Client: The target is the eukaryotic large ribosomal subunit protein eL22. The site is mostly loops, with some helix and strand, and the binder is a 63-residue, two-helix minibinder.

Target: MVAAPKVKKHTVSKRSKKSDSGKTKKKKKQTLKYNIECKNPVEDGIMNVNDFGTFLNERIKVNGKVGTMAANGVRLEVTKTKLILTSEVPFSKRYLKYLTKKYLKRNSLRDWLRVVASSKDTYELRYFQINQDDEDDSDNES

Starting binder: NEEIEKIIRILKKQIIQTIRLLRRARSNGGSEETIRILREILIFLIRLYKIYKRIRKALRKQQ

Predicted structure:
Amino acid sequence: MVAAPKVKKHTVSKRSKKSDSGKTKKKKKQTLKYNIECKNPVEDGIMNVNDFGTFLNERIKVNGKVGTMAANGVRLEVTKTKLILTSEVPFSKRYLKYLTKKYLKRNSLRDWLRVVASSKDTYELRYFQINQDDEDDSDNES
Amino acid sequence: NEEIEKIIRILKKQIIQTIRLLRRARSNGGSEETIRILREILIFLIRLYKIYKRIRKALRKQQ
């Protein structure tokens, strides 16, 4: 005999108290800061951080329009090996990931570089982990 | 065609190997000259990779 459980009250509900904890906080974070660390590819000479910064300045949309970053309180600072985006308006970290992947693809770097969330506010460009020993036996074959 | 695909595959493997060598040279304190040479090789291989990918794209449109 299978009871037809109205278990909806068991799945409840006790935990639903958590639903109200995050609702009221979005307004307090007016200044957002995100980082994109590009140290390895930039130092290795396969990526130009200033070119990447130019790409972001041209492609980032704020309120559905590109080229309006400064007017909307979004600033992009380019350092030697990283980019720092500061925003006074809501700005998605995932949007930065999307644009970074697009840049890597455009420059044929996507096959070697991953965009990794290294912290809550930071993406990092890392080379893929690669099996290192699959090549040394091929030296003997020809 | 198959020759272009083979070249792209070889270039991809060479790029991966060069990246691996470069990471090891940096970790083990390899000489600045070795690191410079590996970077130049990496830049060259990626440039070739881009060229062959464009050739492949052009050949696919002819088909």

Consultant: The binder starts with Ile15, Ile16, Ile19 and Tyr49 around target Trp112, while its Arg26 and Arg39 form salt bridges with target Asp44. All structures and binding changes here are computed, not measured.

Client: In the first round, does the I15L/Q17H/R39N variant still hold onto the target as well as before?

Consultant: No, it is predicted to hold on far less well. Binder Arg39 originally pairs with target Asp44 and hydrogen-bonds to the Glu43 backbone. Short, neutral asparagine may manage neither, but the variant has no reliable pose, and the other mutations could contribute.

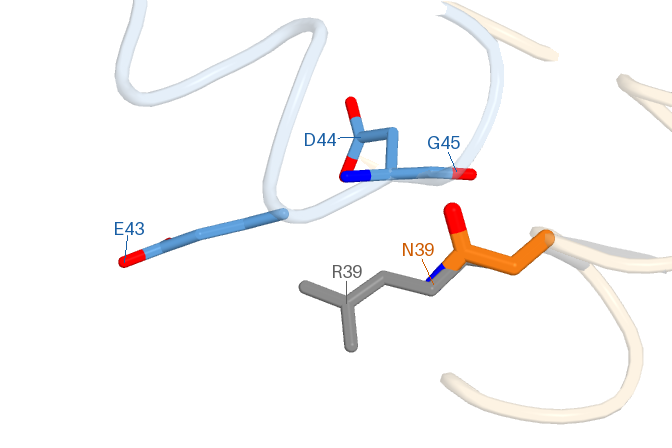
R39N overlaid on the earlier pose near target Glu43 and Asp44, with the old side chain gray, the new one orange and target residues blue. Throughout, dashed lines are the polar contacts of just the one model drawn; the text counts only contacts that most of the models share.

Client: Is R20P/R26M predicted to bind more strongly?

Consultant: No, it appears to bind far more weakly, and cannot be placed with confidence. Methionine lacks the charge that pairs binder Arg26 with target Asp44. Binder Arg20 has no steady contact, but proline there could disrupt the first helix.

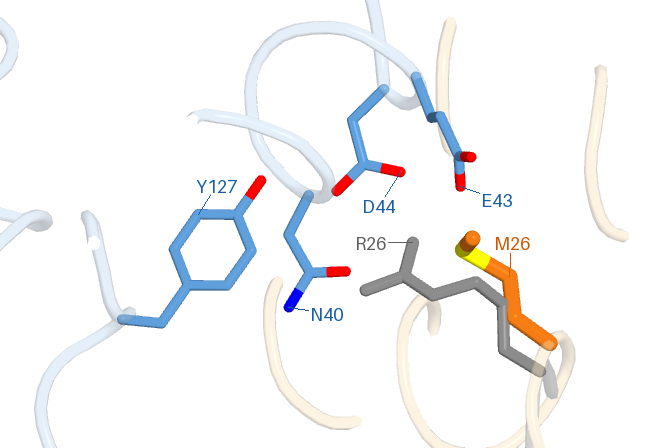
R26M overlaid on the earlier pose near target Asn40, Glu43 and Asp44.

Client: Is Q17E/G30A/I51M expected to enhance or reduce affinity?

Consultant: It is expected to reduce it. None of these binder positions steadily touches the target before or after, so contacts do not explain the loss.

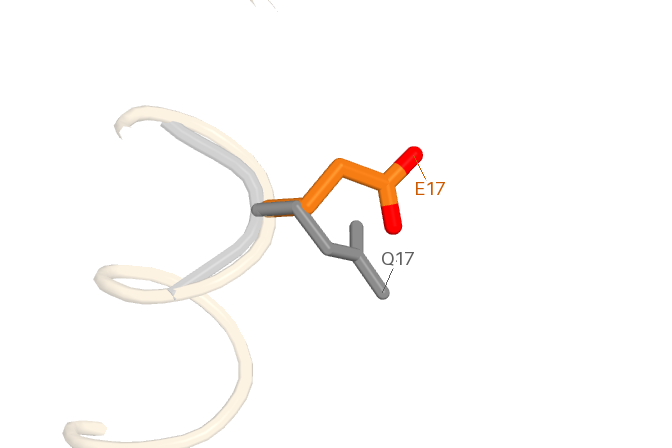
Q17E, with the old binder overlaid on the new pose and no target residue close enough to draw.

Client: Does I16T/K53L retain, exceed or fall short of the starting binding?

Consultant: It far exceeds it in the prediction and becomes the parent sequence, on which further mutations are made. Binder Ile16 rests against target Trp112, whereas Thr16 brings a hydroxyl and hydrogen-bonds to it. Binder Lys53 grazes target Ser108 and Asp111, and Leu53 only Ser108. Elsewhere, binder Lys12 and Arg39 gain salt bridges to target Asp111 and Glu43, respectively. Either mutation could be responsible.

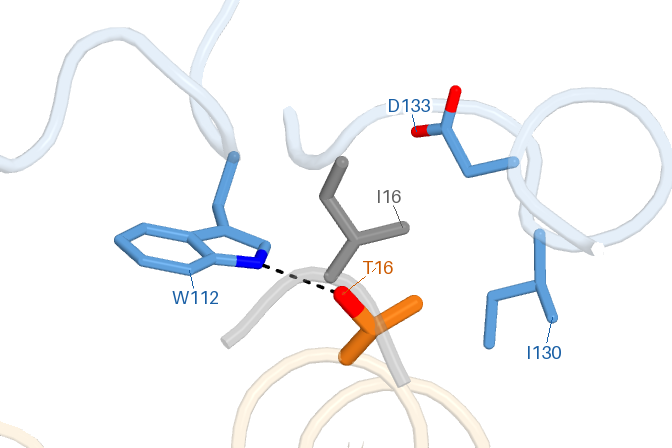
I16T near target Trp112, Ile130 and Asp133.

Client: Is I15W/T16V/K50W expected to increase affinity?

Consultant: No, a large decrease is expected, with no dependable pose. Valine lacks the hydroxyl of binder Thr16, which bonds to target Trp112. The tryptophans may also crowd the spots where binder Ile15 meets that ring and binder Lys50 bonds to the target's Asn107 backbone.

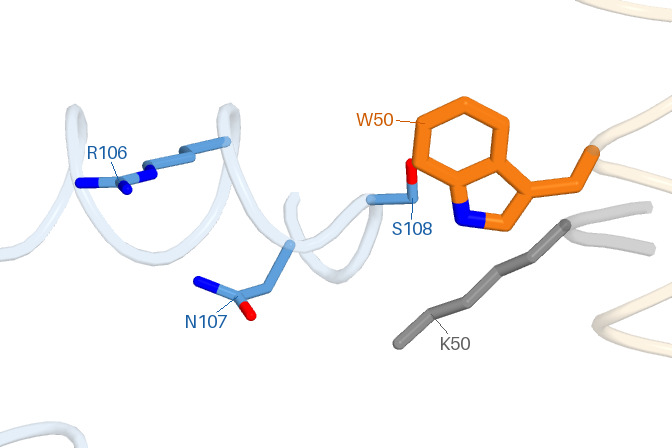
K50W near target Arg106, Asn107 and Ser108.

Client: Does K12H/R26K/I46Y hold on as well as the parent sequence?

Consultant: Yes, and it is predicted to hold even better, so it becomes the new parent sequence. Binder His12 trades lysine's salt bridge with target Asp111 for a hydrogen bond, and binder Lys26 keeps the bridge to target Asp44. Binder Ile46 lies against target Leu109 and Trp112; tyrosine instead meets the target's own Ile46 and Leu109 and bonds to its Asn107 backbone. A ring with a polar tip plausibly suits that patch, though the mutations share the credit.

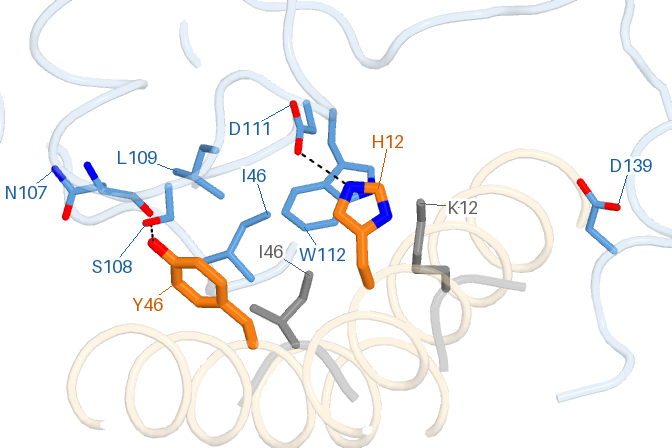
I46Y and K12H near target Ile46, Asn107, Leu109, Asp111 and Trp112.

Client: Is I43L/Y46F predicted to bind more strongly?

Consultant: No, it appears to bind far more weakly. Binder Ile43 sits against target Gly45, which leucine only skims. Binder Phe46 keeps the hydrophobic contacts but loses the bond to target Asn107, which binder Lys50 picks up. Binder Arg23 also loses its bond to the target's Phe128 backbone. Poorer fit at position 43 may matter, so the missing hydroxyl cannot be singled out.

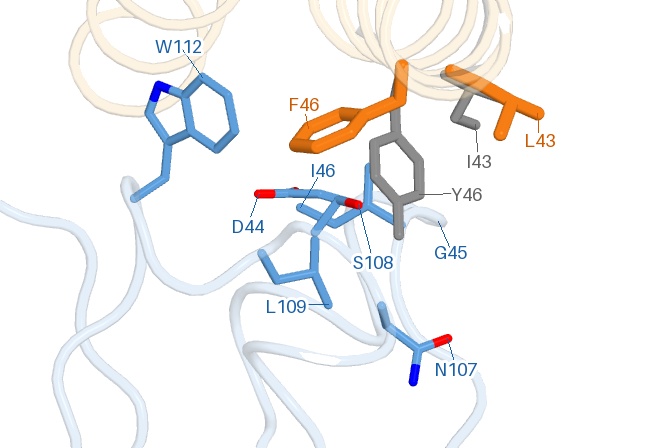
Y46F and I43L near target Gly45, Ile46, Asn107 and Leu109.

Client: Is I4V/I15T/R24E expected to be affinity-enhancing or affinity-reducing?

Consultant: It is expected to be neither. Binder Thr15 touches target Trp112 as isoleucine does, suggesting that a smaller branched side chain suffices. Binder positions 4 and 24 make no lasting contact either way.

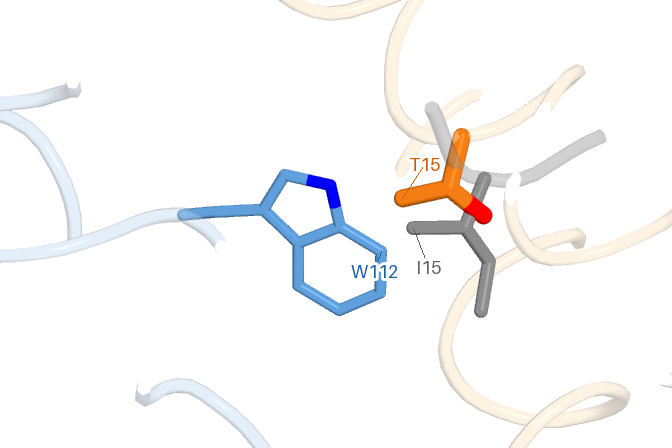
I15T beside target Trp112.

Client: Does I19W/R23Y/L42M retain, exceed or fall short of the parent sequence's binding?

Consultant: It is predicted to fall far short. Binder Arg23 lies along target Tyr127 and bonds to Gln129 and the Phe128 backbone; tyrosine touches only target Ile130. Binder Trp19 adds contact with target Ile46 and a bond to Tyr127, and binder Met42 adds contact with target Asp44. Despite those additions, the bulkier residues may fit poorly.

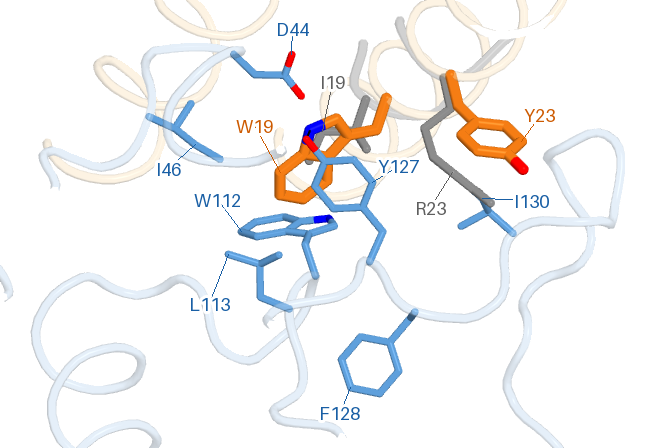
I19W and R23Y near target Trp112, Tyr127, Phe128 and Ile130.

Client: Is T16V/L22W/Y46V expected to increase affinity?

Consultant: No, a large decrease is expected, and no trustworthy pose emerges. The valines cannot reproduce the side-chain hydrogen bonds to target Trp112 and Asn107, and tryptophan may be too large where binder Leu22 meets target Asp44.

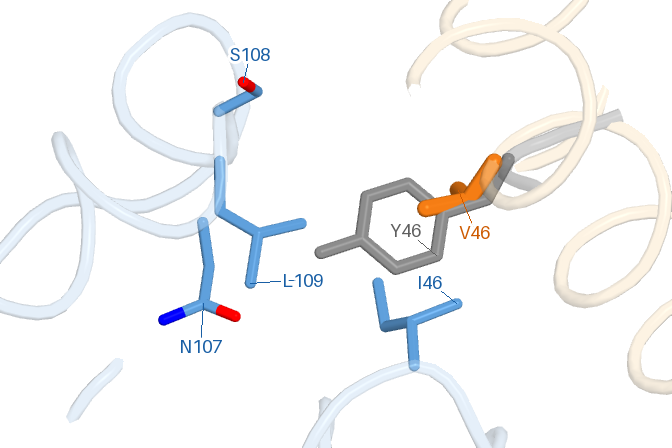
Y46V overlaid on the earlier pose near target Ile46, Asn107 and Leu109.

Client: Does I15T/R23M still hold on as well?

Consultant: Yes, just as well in the prediction. Binder Thr15 stays against target Trp112. Binder Met23 gives up arginine's hydrogen bonds but still lies along target Tyr127 and Gln129, suggesting that a long, flexible chain matters more here than charge.

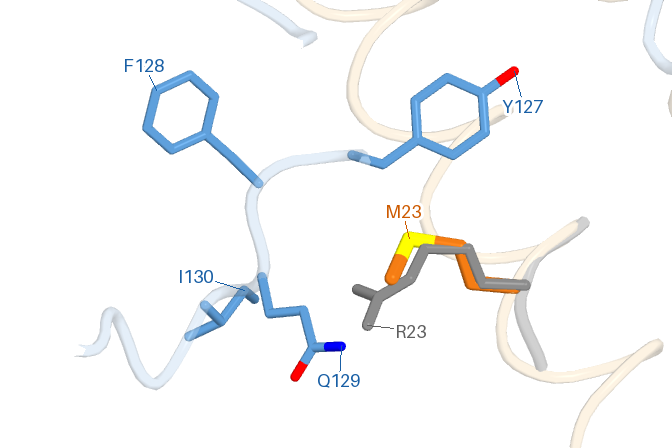
R23M near target Tyr127, Phe128 and Gln129.

Client: Is I15T/R24E predicted to bind more strongly?

Consultant: No, it appears comparable. Contact with target Trp112 persists. Binder position 24, previously free, now puts a negative charge near target Asp133, while binder Arg20 gains a salt bridge to that aspartate. The effects may offset each other.

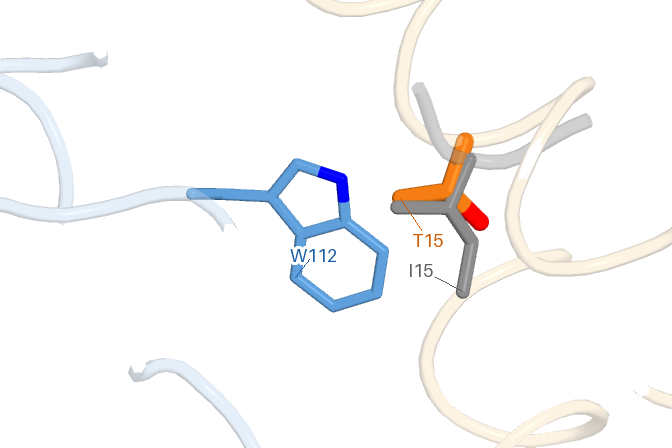
I15T beside target Trp112.

Client: Would Q17E/R24E enhance or reduce affinity?

Consultant: Neither is expected. Binder Gln17 only brushes target Asp137, and neither new glutamate settles against the target, so little seems to be at stake.

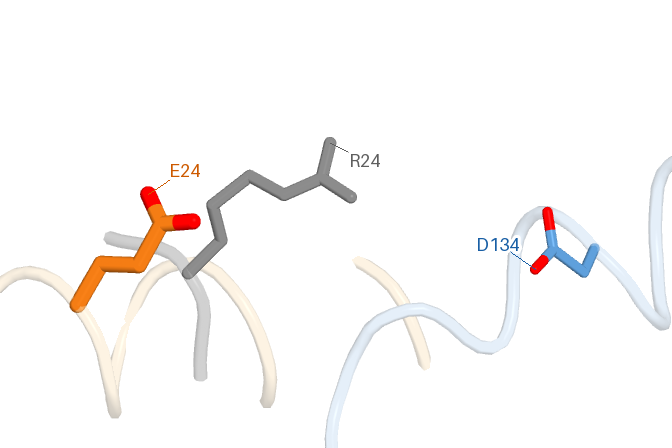
R24E near target Asp134.

Client: Does R24E/T34V retain, exceed or fall short of the parent sequence's binding?

Consultant: It retains it, as modelled. In this round both binder positions lack steady target contacts before and after, which probably explains their tolerance.

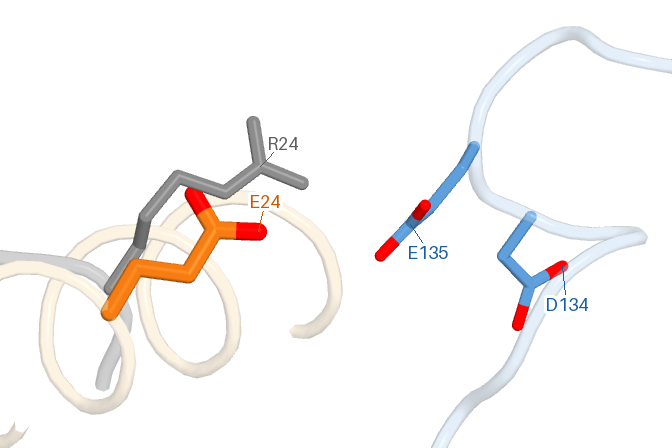
R24E near target Asp134 and Glu135.

Client: Is I10Y/H12L/R39K expected to increase affinity?

Consultant: No, a decrease is expected. Binder Leu12 still touches target Trp112 but loses histidine's bond to Asp111, although binder Tyr49 gains one. Binder Lys39 keeps the backbone bond to target Glu43 but loses arginine's salt bridges to Glu43 and Asp44, perhaps because only the broad guanidinium group spans both. Binder position 10 stays off the interface, so those polar losses are the likelier cause.

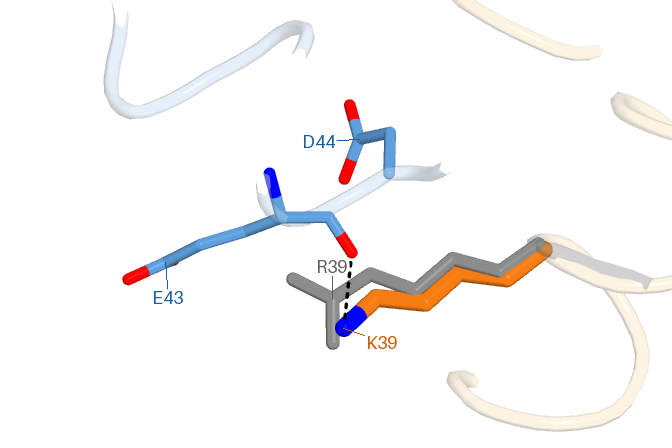
R39K near target Glu43 and Asp44.

Client: Does R24E/Y49Q/L53F hold on as well as before?

Consultant: No, it is predicted to hold on less well. Binder Tyr49 leans on target Trp112, which glutamine hardly reaches. Binder Phe53 makes fuller contact with target Ser108 than leucine does, but that may not compensate for uncovering the tryptophan.

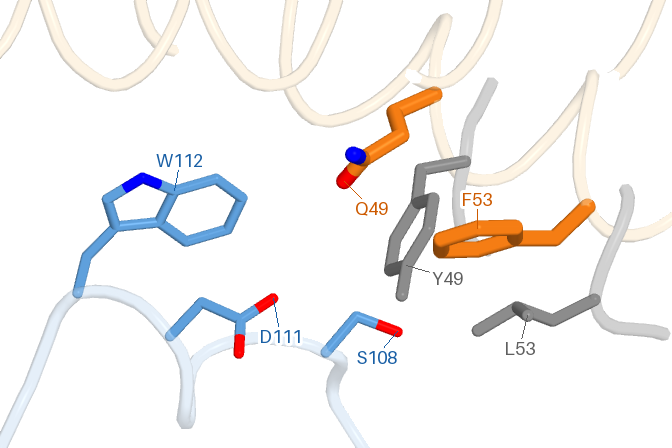
Y49Q and L53F near target Ser108, Asp111 and Trp112.

Client: Is R23M/R24E/Y46M predicted to bind more strongly?

Consultant: No, it appears comparable. Binder Met23 stays on target Tyr127, and binder Met46 covers target Ile46, Leu109 and now Trp112. Tyrosine's bond to the target's Asn107 backbone goes, and binder Lys50 supplies one. The same exchange occurs with I43L/Y46F, so that loss more likely reflects Leu43 or phenylalanine's fit than the hydroxyl alone.

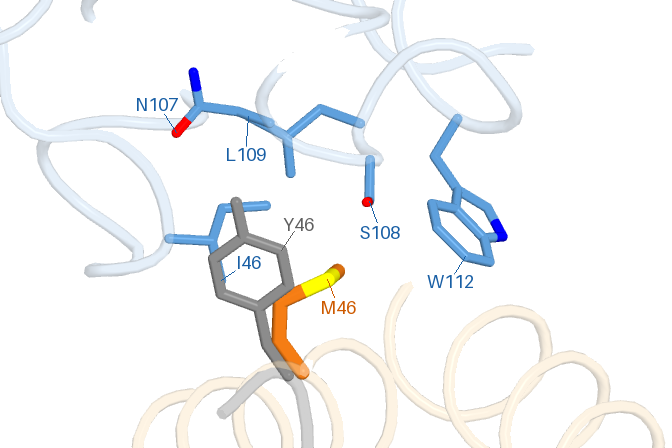
Y46M near target Ile46, Asn107, Leu109 and Trp112.

Client: Is H12L/R20H/Y49T expected to enhance or reduce affinity?

Consultant: It is expected to reduce it greatly. Binder Leu12 loses the bond to target Asp111, and binder Thr49 no longer reaches target Trp112. Binder His20 settles on target Ile130, while binder Arg23 loses its bond to target Phe128. Positions 12 and 49 both feature in earlier losses, suggesting that they matter, though neither is changed alone.

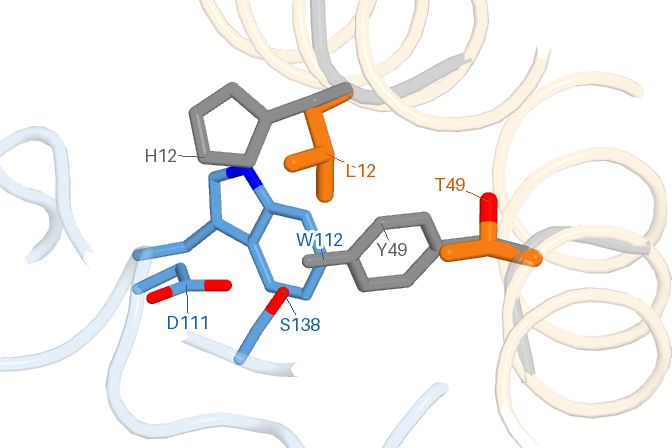
H12L and Y49T near target Asp111 and Trp112, with the old binder overlaid on the new pose.

Client: Which design is best overall?

Consultant: The parent sequence carrying K12H/I16T/R26K/I46Y/K53L. It has a confidently modelled interface and is predicted to bind far better than the start.

Final binder: NEEIEKIIRILHKQITQTIRLLRRAKSNGGSEETIRILREILIFLYRLYKIYLRIRKALRKQQ

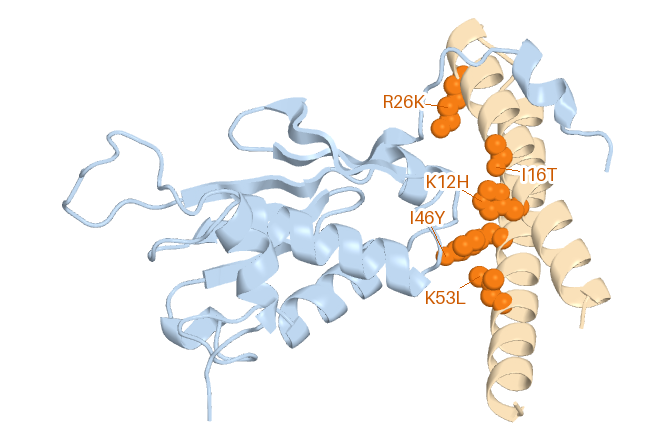
The whole final complex, with the target pale blue, the binder pale orange and side chains that differ from the start as orange spheres.

Client: What does this target want from a binder?

Consultant: The predictions favor surrounding target Trp112 with compact side chains at binder positions 15 and 19, a hydrogen-bonding Thr16 and an aromatic Tyr49, with binder His12 bonding to target Asp111. At the target's acidic Glu43 and Asp44, they favor binder Arg39 and a positive charge at 26. Target Ile46 and Leu109 suit tyrosine or methionine at binder position 46, with binder Ile43 against target Gly45, and target Tyr127 suits a long arginine or methionine at binder position 23.

They disfavor tryptophan at binder positions 15, 19, 22 and 50, proline within the first helix, valine at 16, leucine at 12, and smaller replacements for Arg39 or Tyr49. Because the mutations come in groups, each of these preferences remains an inference.